# Mutating a minibinder against a Sel1 repeat protein

The binder covers a broad, mostly helical surface of a bacterial Sel1 repeat family protein. Aromatic and methionine side chains offer nonpolar packing there, with acidic residues, arginines and small polar groups set among them.

Target sequence: MKTFRHLSLTLFLTGAICIGQAWAGYDEGMNAYTSGDFDTAAREFKLLATAGDKESQYMLGLLHEEGQGVVKDDVEAAHWYARSAGQGYVDAYFALGQLFVHRQGERQDRMAAHHWFSLAKEHGHRLGDQEMQRNLNAMTPDMADMARNRYRTAARR

Starting binder, 88 residues: MSKDFDEAAKKIFEKAKKFAKKYNFNLSEEDYKTLKKLLAKFKKLGFGKFSAREQLEIIKKELNYADMKILLLILRNFKKYFKKLKKE

Co-folded model of the target and the binder:
Amino acid sequence: MKTFRHLSLTLFLTGAICIGQAWAGYDEGMNAYTSGDFDTAAREFKLLATAGDKESQYMLGLLHEEGQGVVKDDVEAAHWYARSAGQGYVDAYFALGQLFVHRQGERQDRMAAHHWFSLAKEHGHRLGDQEMQRNLNAMTPDMADMARNRYRTAARR
Amino acid sequence: MSKDFDEAAKKIFEKAKKFAKKYNFNLSEEDYKTLKKLLAKFKKLGFGKFSAREQLEIIKKELNYADMKILLLILRNFKKYFKKLKKE
Repeated sequence: MKTFRHLSLTLFLTGAICIGQAWAGYDEGMNAYTSGDFDTAAREFKLLATAGDKESQYMLGLLHEEGQGVVKDDVEAAHWYARSAGQGYVDAYFALGQLFVHRQGERQDRMAAHHWFSLAKEHGHRLGDQEMQRNLNAMTPDMADMARNRYRTAARR
Repeated sequence: MSKDFDEAAKKIFEKAKKFAKKYNFNLSEEDYKTLKKLLAKFKKLGFGKFSAREQLEIIKKELNYADMKILLLILRNFKKYFKKLKKE
């Protein structure tokens, strides 16, 4: 009986310490980022992003997209943004849309960008509709019609 | 005197405007007024009293139609500005 109570208390205290350390790590990462210490920011956000923190996953994606504290890598940026988006972080939807539209020297995928901007719009990102429309206007009419129909069908699911 | 404040606010806005244009966003005169108000608010209340998370949330609330990349750039430059004031 005492052994089980001790284990339960130990597990509770361990969990509380881990939560407090994760919160401090995010603030340290953000302080480093805003100070221009991108090496520290990348290290802190990678720890938290790997642990599943959606805001840190977004920030790590941003660091890879901009090449801040890590080598610029749009594939790695998309990977982390997608994990953040999978947890419903709306800014990550929008960031994925931007990434697919703005890749230089990469295959542009305006259909994928439409998907992510549409999700950003539906979840209340204020620039989602504006960028969705801008991207549609850059497509051929047939592609734009296909994008509108494909998204409408997917949204029903 | 507020000359240093106005110069700092203008420099921050020009950096944000250039960055926004890179990503096909346009910042308006209204955004500049909001930026100046935010900078003044942090000066009055004490920038260091807020955690980085709180600072971001305040900026995000006031510029809720700006992209997160622009919000983070503004916050970074606010931090630079207040570090300069502390040194002087």

Every structure and outcome here comes from computation, and none has been measured. Each candidate mutates the reference, meaning the best design so far, and is compared with it.

## Asparagine 24 to threonine

Threonine at binder position 24 is predicted to be very harmful. The original Asn24 sits in a loop and makes a backbone hydrogen bond to the target's Arg134, whereas the candidate has no reliable docking arrangement. Threonine branches close to the backbone, so it may resist the loop shape this bond needs.

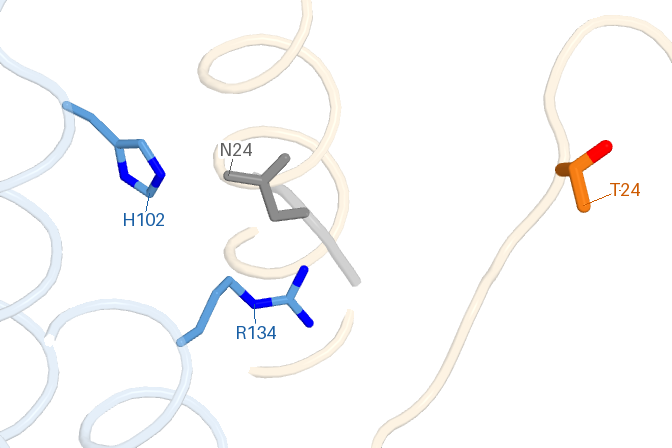
Asparagine 24 to threonine, overlaid on the reference pose near target His102 and Arg134, with the old side chain gray, the new one orange and target residues blue. These views use one predicted model apiece and draw its polar contacts as dashes; a bond that most other predictions lack is treated as absent in the text.

## Lysine 60 to glutamate and leucine 72 to glutamate

Together, these mutations are predicted to be severely harmful. The binder's Lys60, in helix 3, forms a salt bridge with target Asp91, while its Leu72, in helix 4, rests against target Met30, Tyr33 and Met59. The candidate cannot be placed with confidence. Like-charge repulsion at the first site or an acid buried at the second could each be responsible.

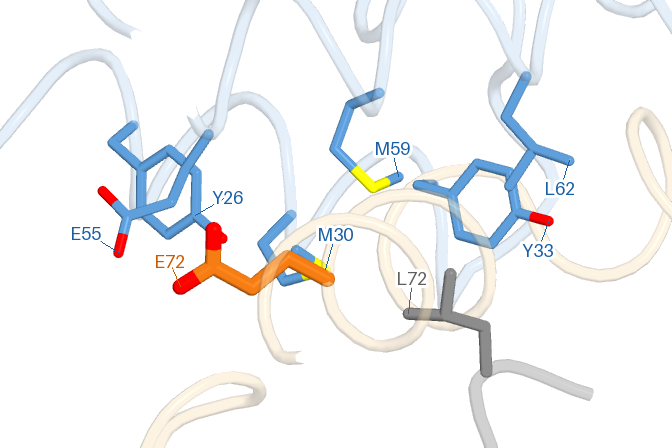
Leucine 72 to glutamate, overlaid on the reference pose near target Met30, Tyr33 and Met59.

## Phenylalanine 25 to leucine, alanine 52 to leucine, lysine 60 to methionine and leucine 72 to isoleucine

This set is also predicted to be very harmful, and no dependable complex emerges. In the reference, the binder's loop residue Phe25 lies against target Phe94, Leu127 and Glu131, and its Ala52, in helix 3, against target Met30 and Asn31. The mutations remove an aromatic ring, enlarge a small contact residue, give up the Asp91 salt bridge and reshape binder position 72. Their effects cannot be separated.

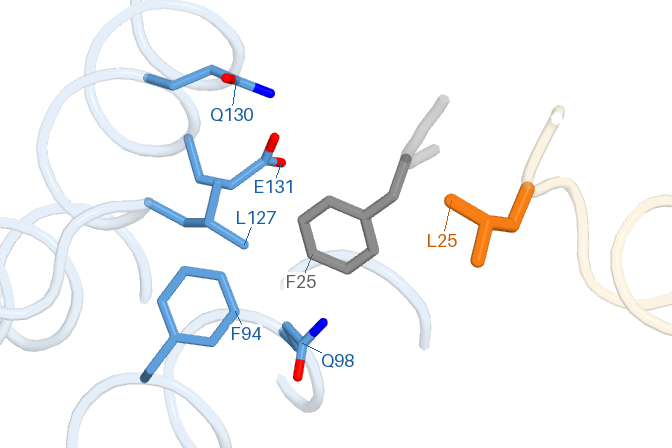
Phenylalanine 25 to leucine, overlaid on the reference pose near target Phe94, Leu127 and Glu131.

## Asparagine 24 to glycine

Glycine at binder position 24 is predicted to be helpful, and this candidate becomes the reference. The backbone hydrogen bond to target Arg134 persists. Elsewhere, binder Lys22 loses its salt bridge to target Glu66 and binder Tyr65 stops packing against target Arg126, so the contacts do not explain the gain. The loop may favor a backbone conformation that is easy for glycine, accessible to asparagine and awkward for threonine.

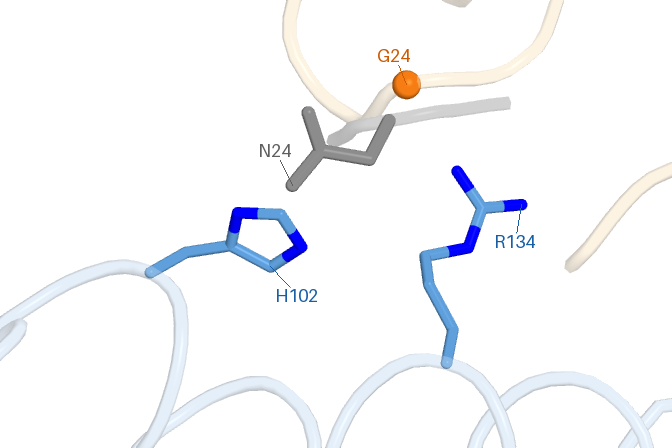
Asparagine 24 to glycine, with target His102 and Arg134.

## Asparagine 64 to proline

Proline at binder position 64 is predicted to be harmless, with no clear gain, so the reference stays. Asn64, in the loop before helix 4, leans on target Arg126, and Pro64 makes a backbone hydrogen bond to it instead. The two contacts appear to be an even trade.

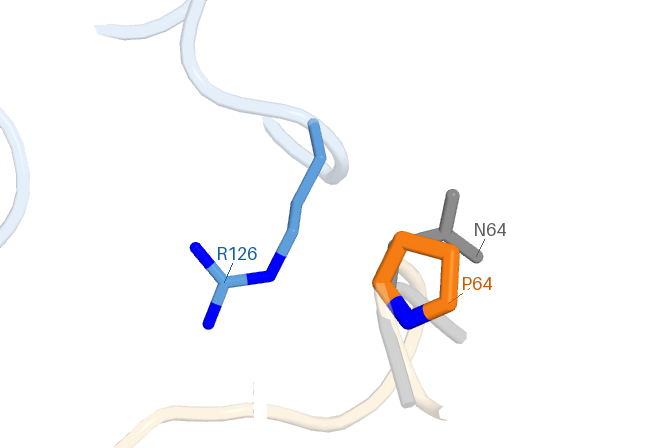
Asparagine 64 to proline, with target Arg126.

## Phenylalanine 25 to isoleucine, alanine 52 to leucine, tyrosine 65 to alanine and alanine 66 to isoleucine

The combination is predicted to be strongly harmful. Where binder Phe25 packs against target Leu127 and Glu131, Ile25 only grazes Gln98 and Leu127. Binder Leu52 reaches target Asn31 as well as Met30, and binder loop positions 65 and 66 stay marginal before and after.

Binder Phe19 and Lys69 gain packing on target Glu66 and Leu62 respectively, while binder Arg53 loses a backbone hydrogen bond to target Asp27. Losing the broad ring at position 25 is a plausible cause, though it is not isolated.

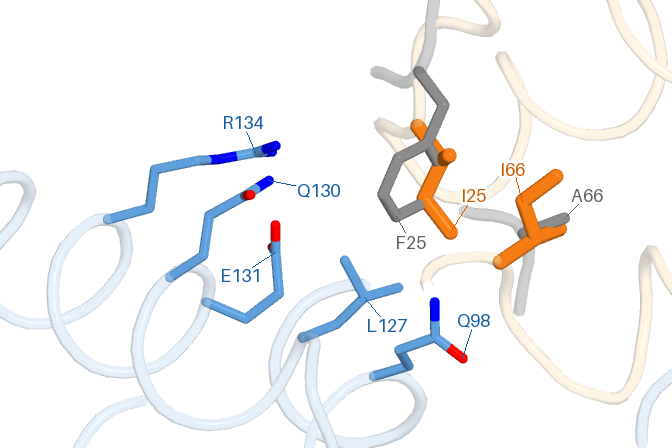
Phenylalanine 25 to isoleucine and alanine 66 to isoleucine, with target Gln98, Leu127 and Glu131.

## Glycine 24 to arginine, asparagine 64 to threonine, aspartate 67 to leucine and lysine 69 to histidine

These mutations are predicted to be very harmful as a group, leaving the binder's position uncertain. In the reference, binder Gly24 and Asn64 engage target Arg134 and Arg126, the loop residue Asp67 touches target Phe94, and Lys69 in helix 4 pairs with target Glu65. Histidine is shorter than lysine and mostly neutral, so it probably cannot keep that salt bridge. Arginine may also suit the loop less well than glycine.

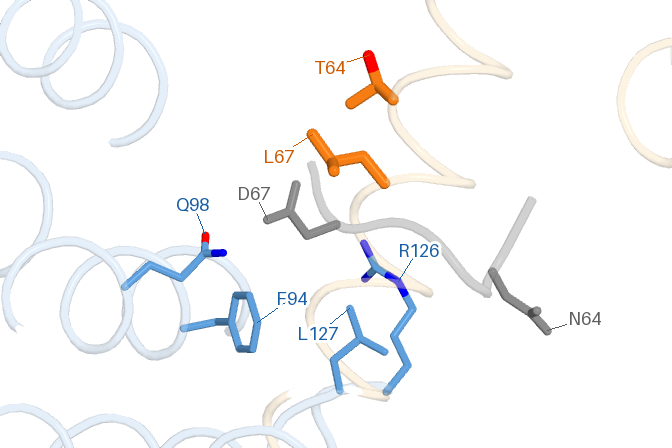
Asparagine 64 to threonine and aspartate 67 to leucine, overlaid on the reference pose near target Phe94 and Arg126.

## Tyrosine 23 to alanine, serine 51 to aspartate, arginine 53 to tyrosine and lysine 79 to valine

Here the predicted effect is severely harmful, with no trustworthy binding mode. In the reference, binder Tyr23 in helix 1 contacts target His102, and the loop residue Ser51 brushes target Asp27. Binder Arg53 in helix 3 lies along target Trp23 and Tyr26, bonds to Asp27 through the backbone and pairs with Glu55. Binder Lys79 in helix 4 hydrogen bonds to target Asn31, Thr34 and Ser35. Removing a positive charge and adding an acid beside this acidic patch may contribute to the loss.

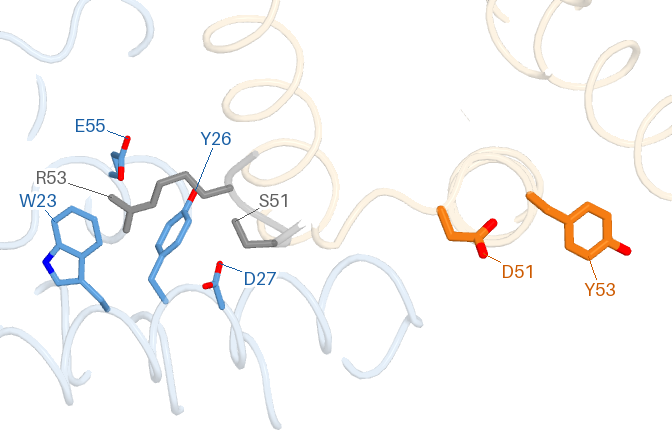
Arginine 53 to tyrosine and serine 51 to aspartate, overlaid on the reference pose near target Trp23, Tyr26, Asp27 and Glu55.

## Tyrosine 23 to phenylalanine, asparagine 64 to proline, methionine 68 to leucine and lysine 79 to threonine

This set is predicted to be helpful, and all four mutations enter the reference. Binder Phe23 trades packing on target His102 for packing on Gln98 and a backbone hydrogen bond to Arg134. Binder Pro64 again bonds to target Arg126, and Leu68, in helix 4, keeps methionine's contacts with target Tyr58 and Asp91. Binder Thr79 still rests on target Thr34 but lacks lysine's hydrogen bonds.

Elsewhere, binder Lys22 regains its salt bridge to target Glu66, Lys69 packs against target Leu62, and Arg53 loses its bond to target Asp27. Proline alone changes little in the same background, so the gain probably involves the other mutations.

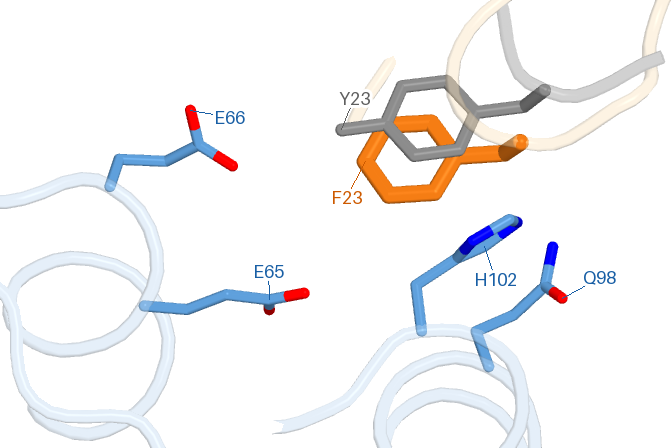
Tyrosine 23 to phenylalanine, with target Glu65, Glu66, Gln98 and His102.

## Threonine 79 to lysine

Restoring lysine at binder position 79 is predicted to be harmful, so threonine stays. Both pack against target Thr34, and lysine also recovers hydrogen bonds to Thr34, Ser35 and the backbone of Asn31. Those bonds evidently do not decide the result. Exposed hydrogen bonds compete with water, and may not repay the cost of immobilizing a long, flexible side chain.

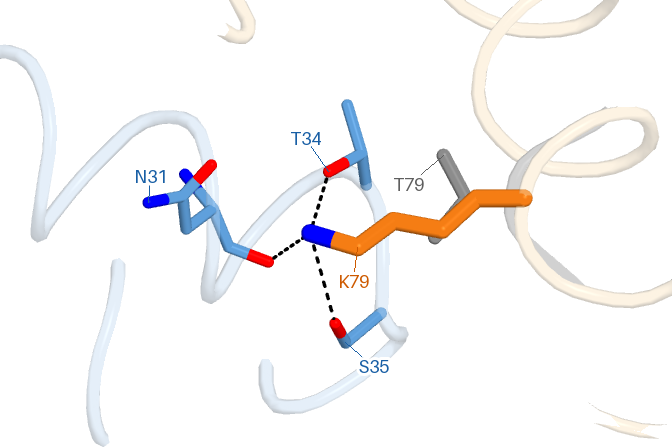
Threonine 79 to lysine, with target Asn31, Thr34 and Ser35.

## Phenylalanine 25 to methionine, arginine 53 to aspartate, leucine 68 to methionine and leucine 72 to phenylalanine

Taken together, these are predicted to be very harmful, and no convincing complex forms. The binder gives up the Phe25 ring beside target Phe94 and swaps Arg53 for an acid next to target Glu55. It also puts a larger residue where Leu72 meets target Tyr33 and Met59. Met68, beside target Tyr58, is the least suspect because earlier references accommodate it.

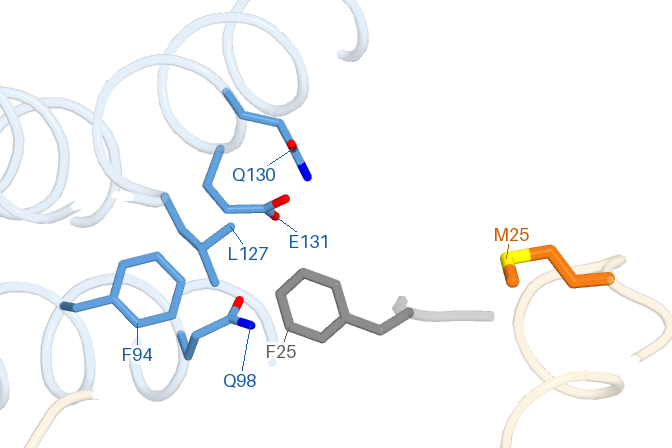
Phenylalanine 25 to methionine, overlaid on the reference pose near target Phe94, Leu127 and Glu131.

## Leucine 72 to tyrosine

On its own, tyrosine at binder position 72 is predicted to be severely harmful. Leu72 nestles against target Tyr33 and Met59, but the candidate has no well-defined placement. The site seems to need a closely matched nonpolar shape, which would also fit the losses in candidates carrying glutamate, isoleucine or phenylalanine here.

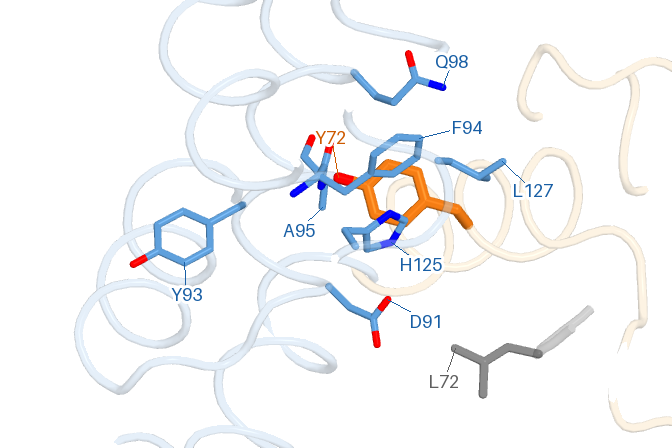
Leucine 72 to tyrosine, overlaid on the reference pose, with target residues including Asp91, Phe94 and Gln98.

## Aspartate 4 to glutamate, phenylalanine 50 to leucine, alanine 66 to leucine and aspartate 67 to glutamate

These mutations are predicted to be harmless but bring no real gain, and none is kept. Binder positions 4, in helix 1, and 50, in a loop, make no lasting target contact before or after. Binder Leu66 keeps alanine's backbone hydrogen bond to target Arg126, and Glu67 touches target Phe94 as aspartate does. Binder Lys60 no longer sits close to the like-charged Arg126, without evident benefit.

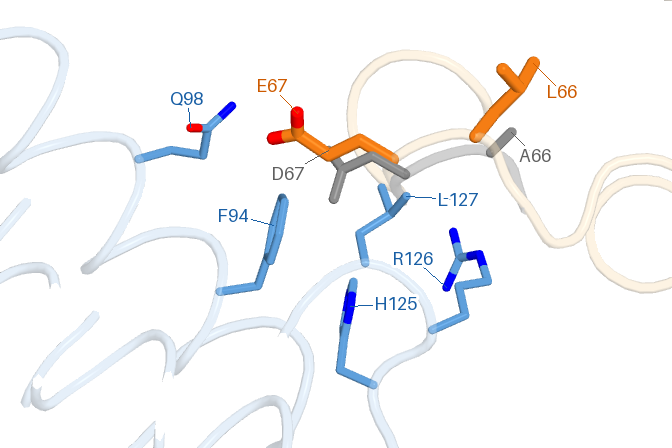
Aspartate 67 to glutamate and alanine 66 to leucine, with target Phe94, Arg126 and Leu127.

## Arginine 53 to glutamate and leucine 72 to methionine

The pair is predicted to be strongly harmful, with no settled fit to the target. Binder Arg53 packs against target Trp23 and Tyr26 and pairs with Glu55, which glutamate would tend to repel. Methionine stays nonpolar but lacks the branched shape that binder Leu72 presents to target Tyr33 and Met59. Either mutation could account for the loss.

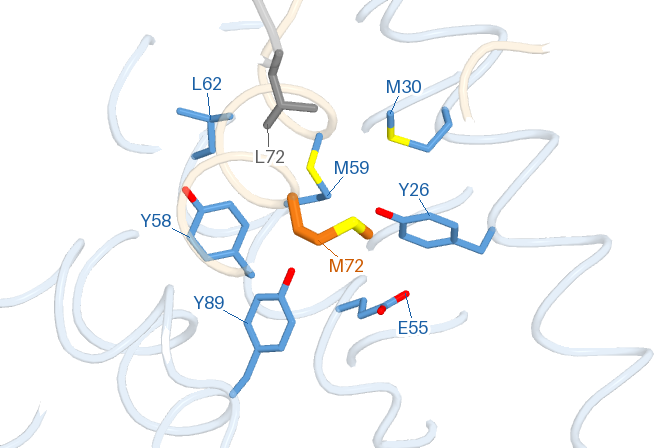
Leucine 72 to methionine, overlaid on the reference pose near target Met30, Tyr58 and Met59.

## Phenylalanine 19 to tyrosine and alanine 66 to leucine

These two mutations are predicted to be helpful, and both are carried forward. Binder Phe19, in helix 1, packs against target Glu66. Tyr19 keeps that packing and adds a hydrogen bond, as its hydroxyl is well suited to do with a carboxylate. Binder Leu66 retains the backbone bond to target Arg126. The new hydrogen bond is the likelier source of the gain, although neither mutation is tested alone.

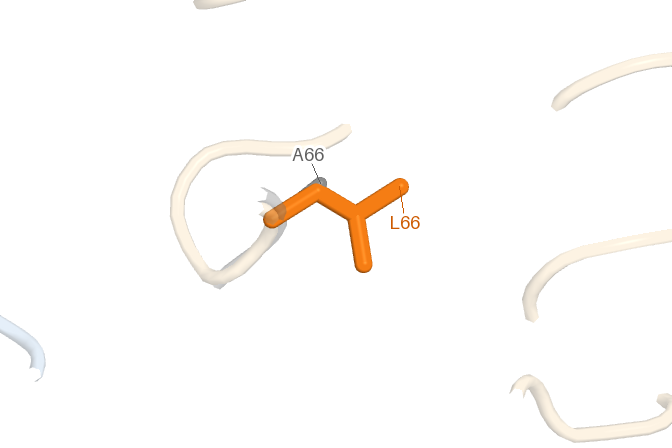
Alanine 66 to leucine, with no target residue close enough to be drawn.

## The resulting design and what the target favors

This last reference is the best design overall, predicted to be far better than the start and to have a confidently modelled interface. It carries Tyr19, Phe23, Gly24, Pro64, Leu66, Leu68 and Thr79.

Final binder: MSKDFDEAAKKIFEKAKKYAKKFGFNLSEEDYKTLKKLLAKFKKLGFGKFSAREQLEIIKKELPYLDLKILLLILRNFTKYFKKLKKE

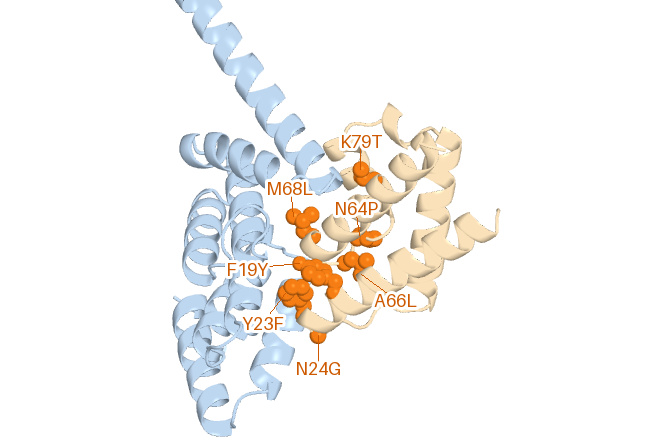
The final complex, with the target pale blue, the binder pale orange and side chains that differ from the start shown as orange spheres.

The predictions favor keeping binder Leu72 against target Tyr33 and Met59, flanked by Leu68 on target Tyr58 and by Leu75 and Arg76 around target Thr34. They also favor an aromatic Phe25 against target Phe94, Leu127 and Glu131, and a long, positive Arg53 along target Tyr26. Every candidate replacing residue 25, 53 or 72 fares much worse, though only tyrosine at 72 is tested singly.

Target acids are best met by lysines or hydrogen bond donors: binder Lys60 at Asp91, Lys69 at Glu65, and Lys22 and Tyr19 at Glu66. Target Arg126 and Arg134 are held through backbone hydrogen bonds, with glycine preferred at binder position 24. At binder position 79, compact threonine is favored over lysine despite making fewer hydrogen bonds.

The models argue against threonine at binder position 24 and a bulky ring at 72, and more tentatively against acids at 53, 60 or 72.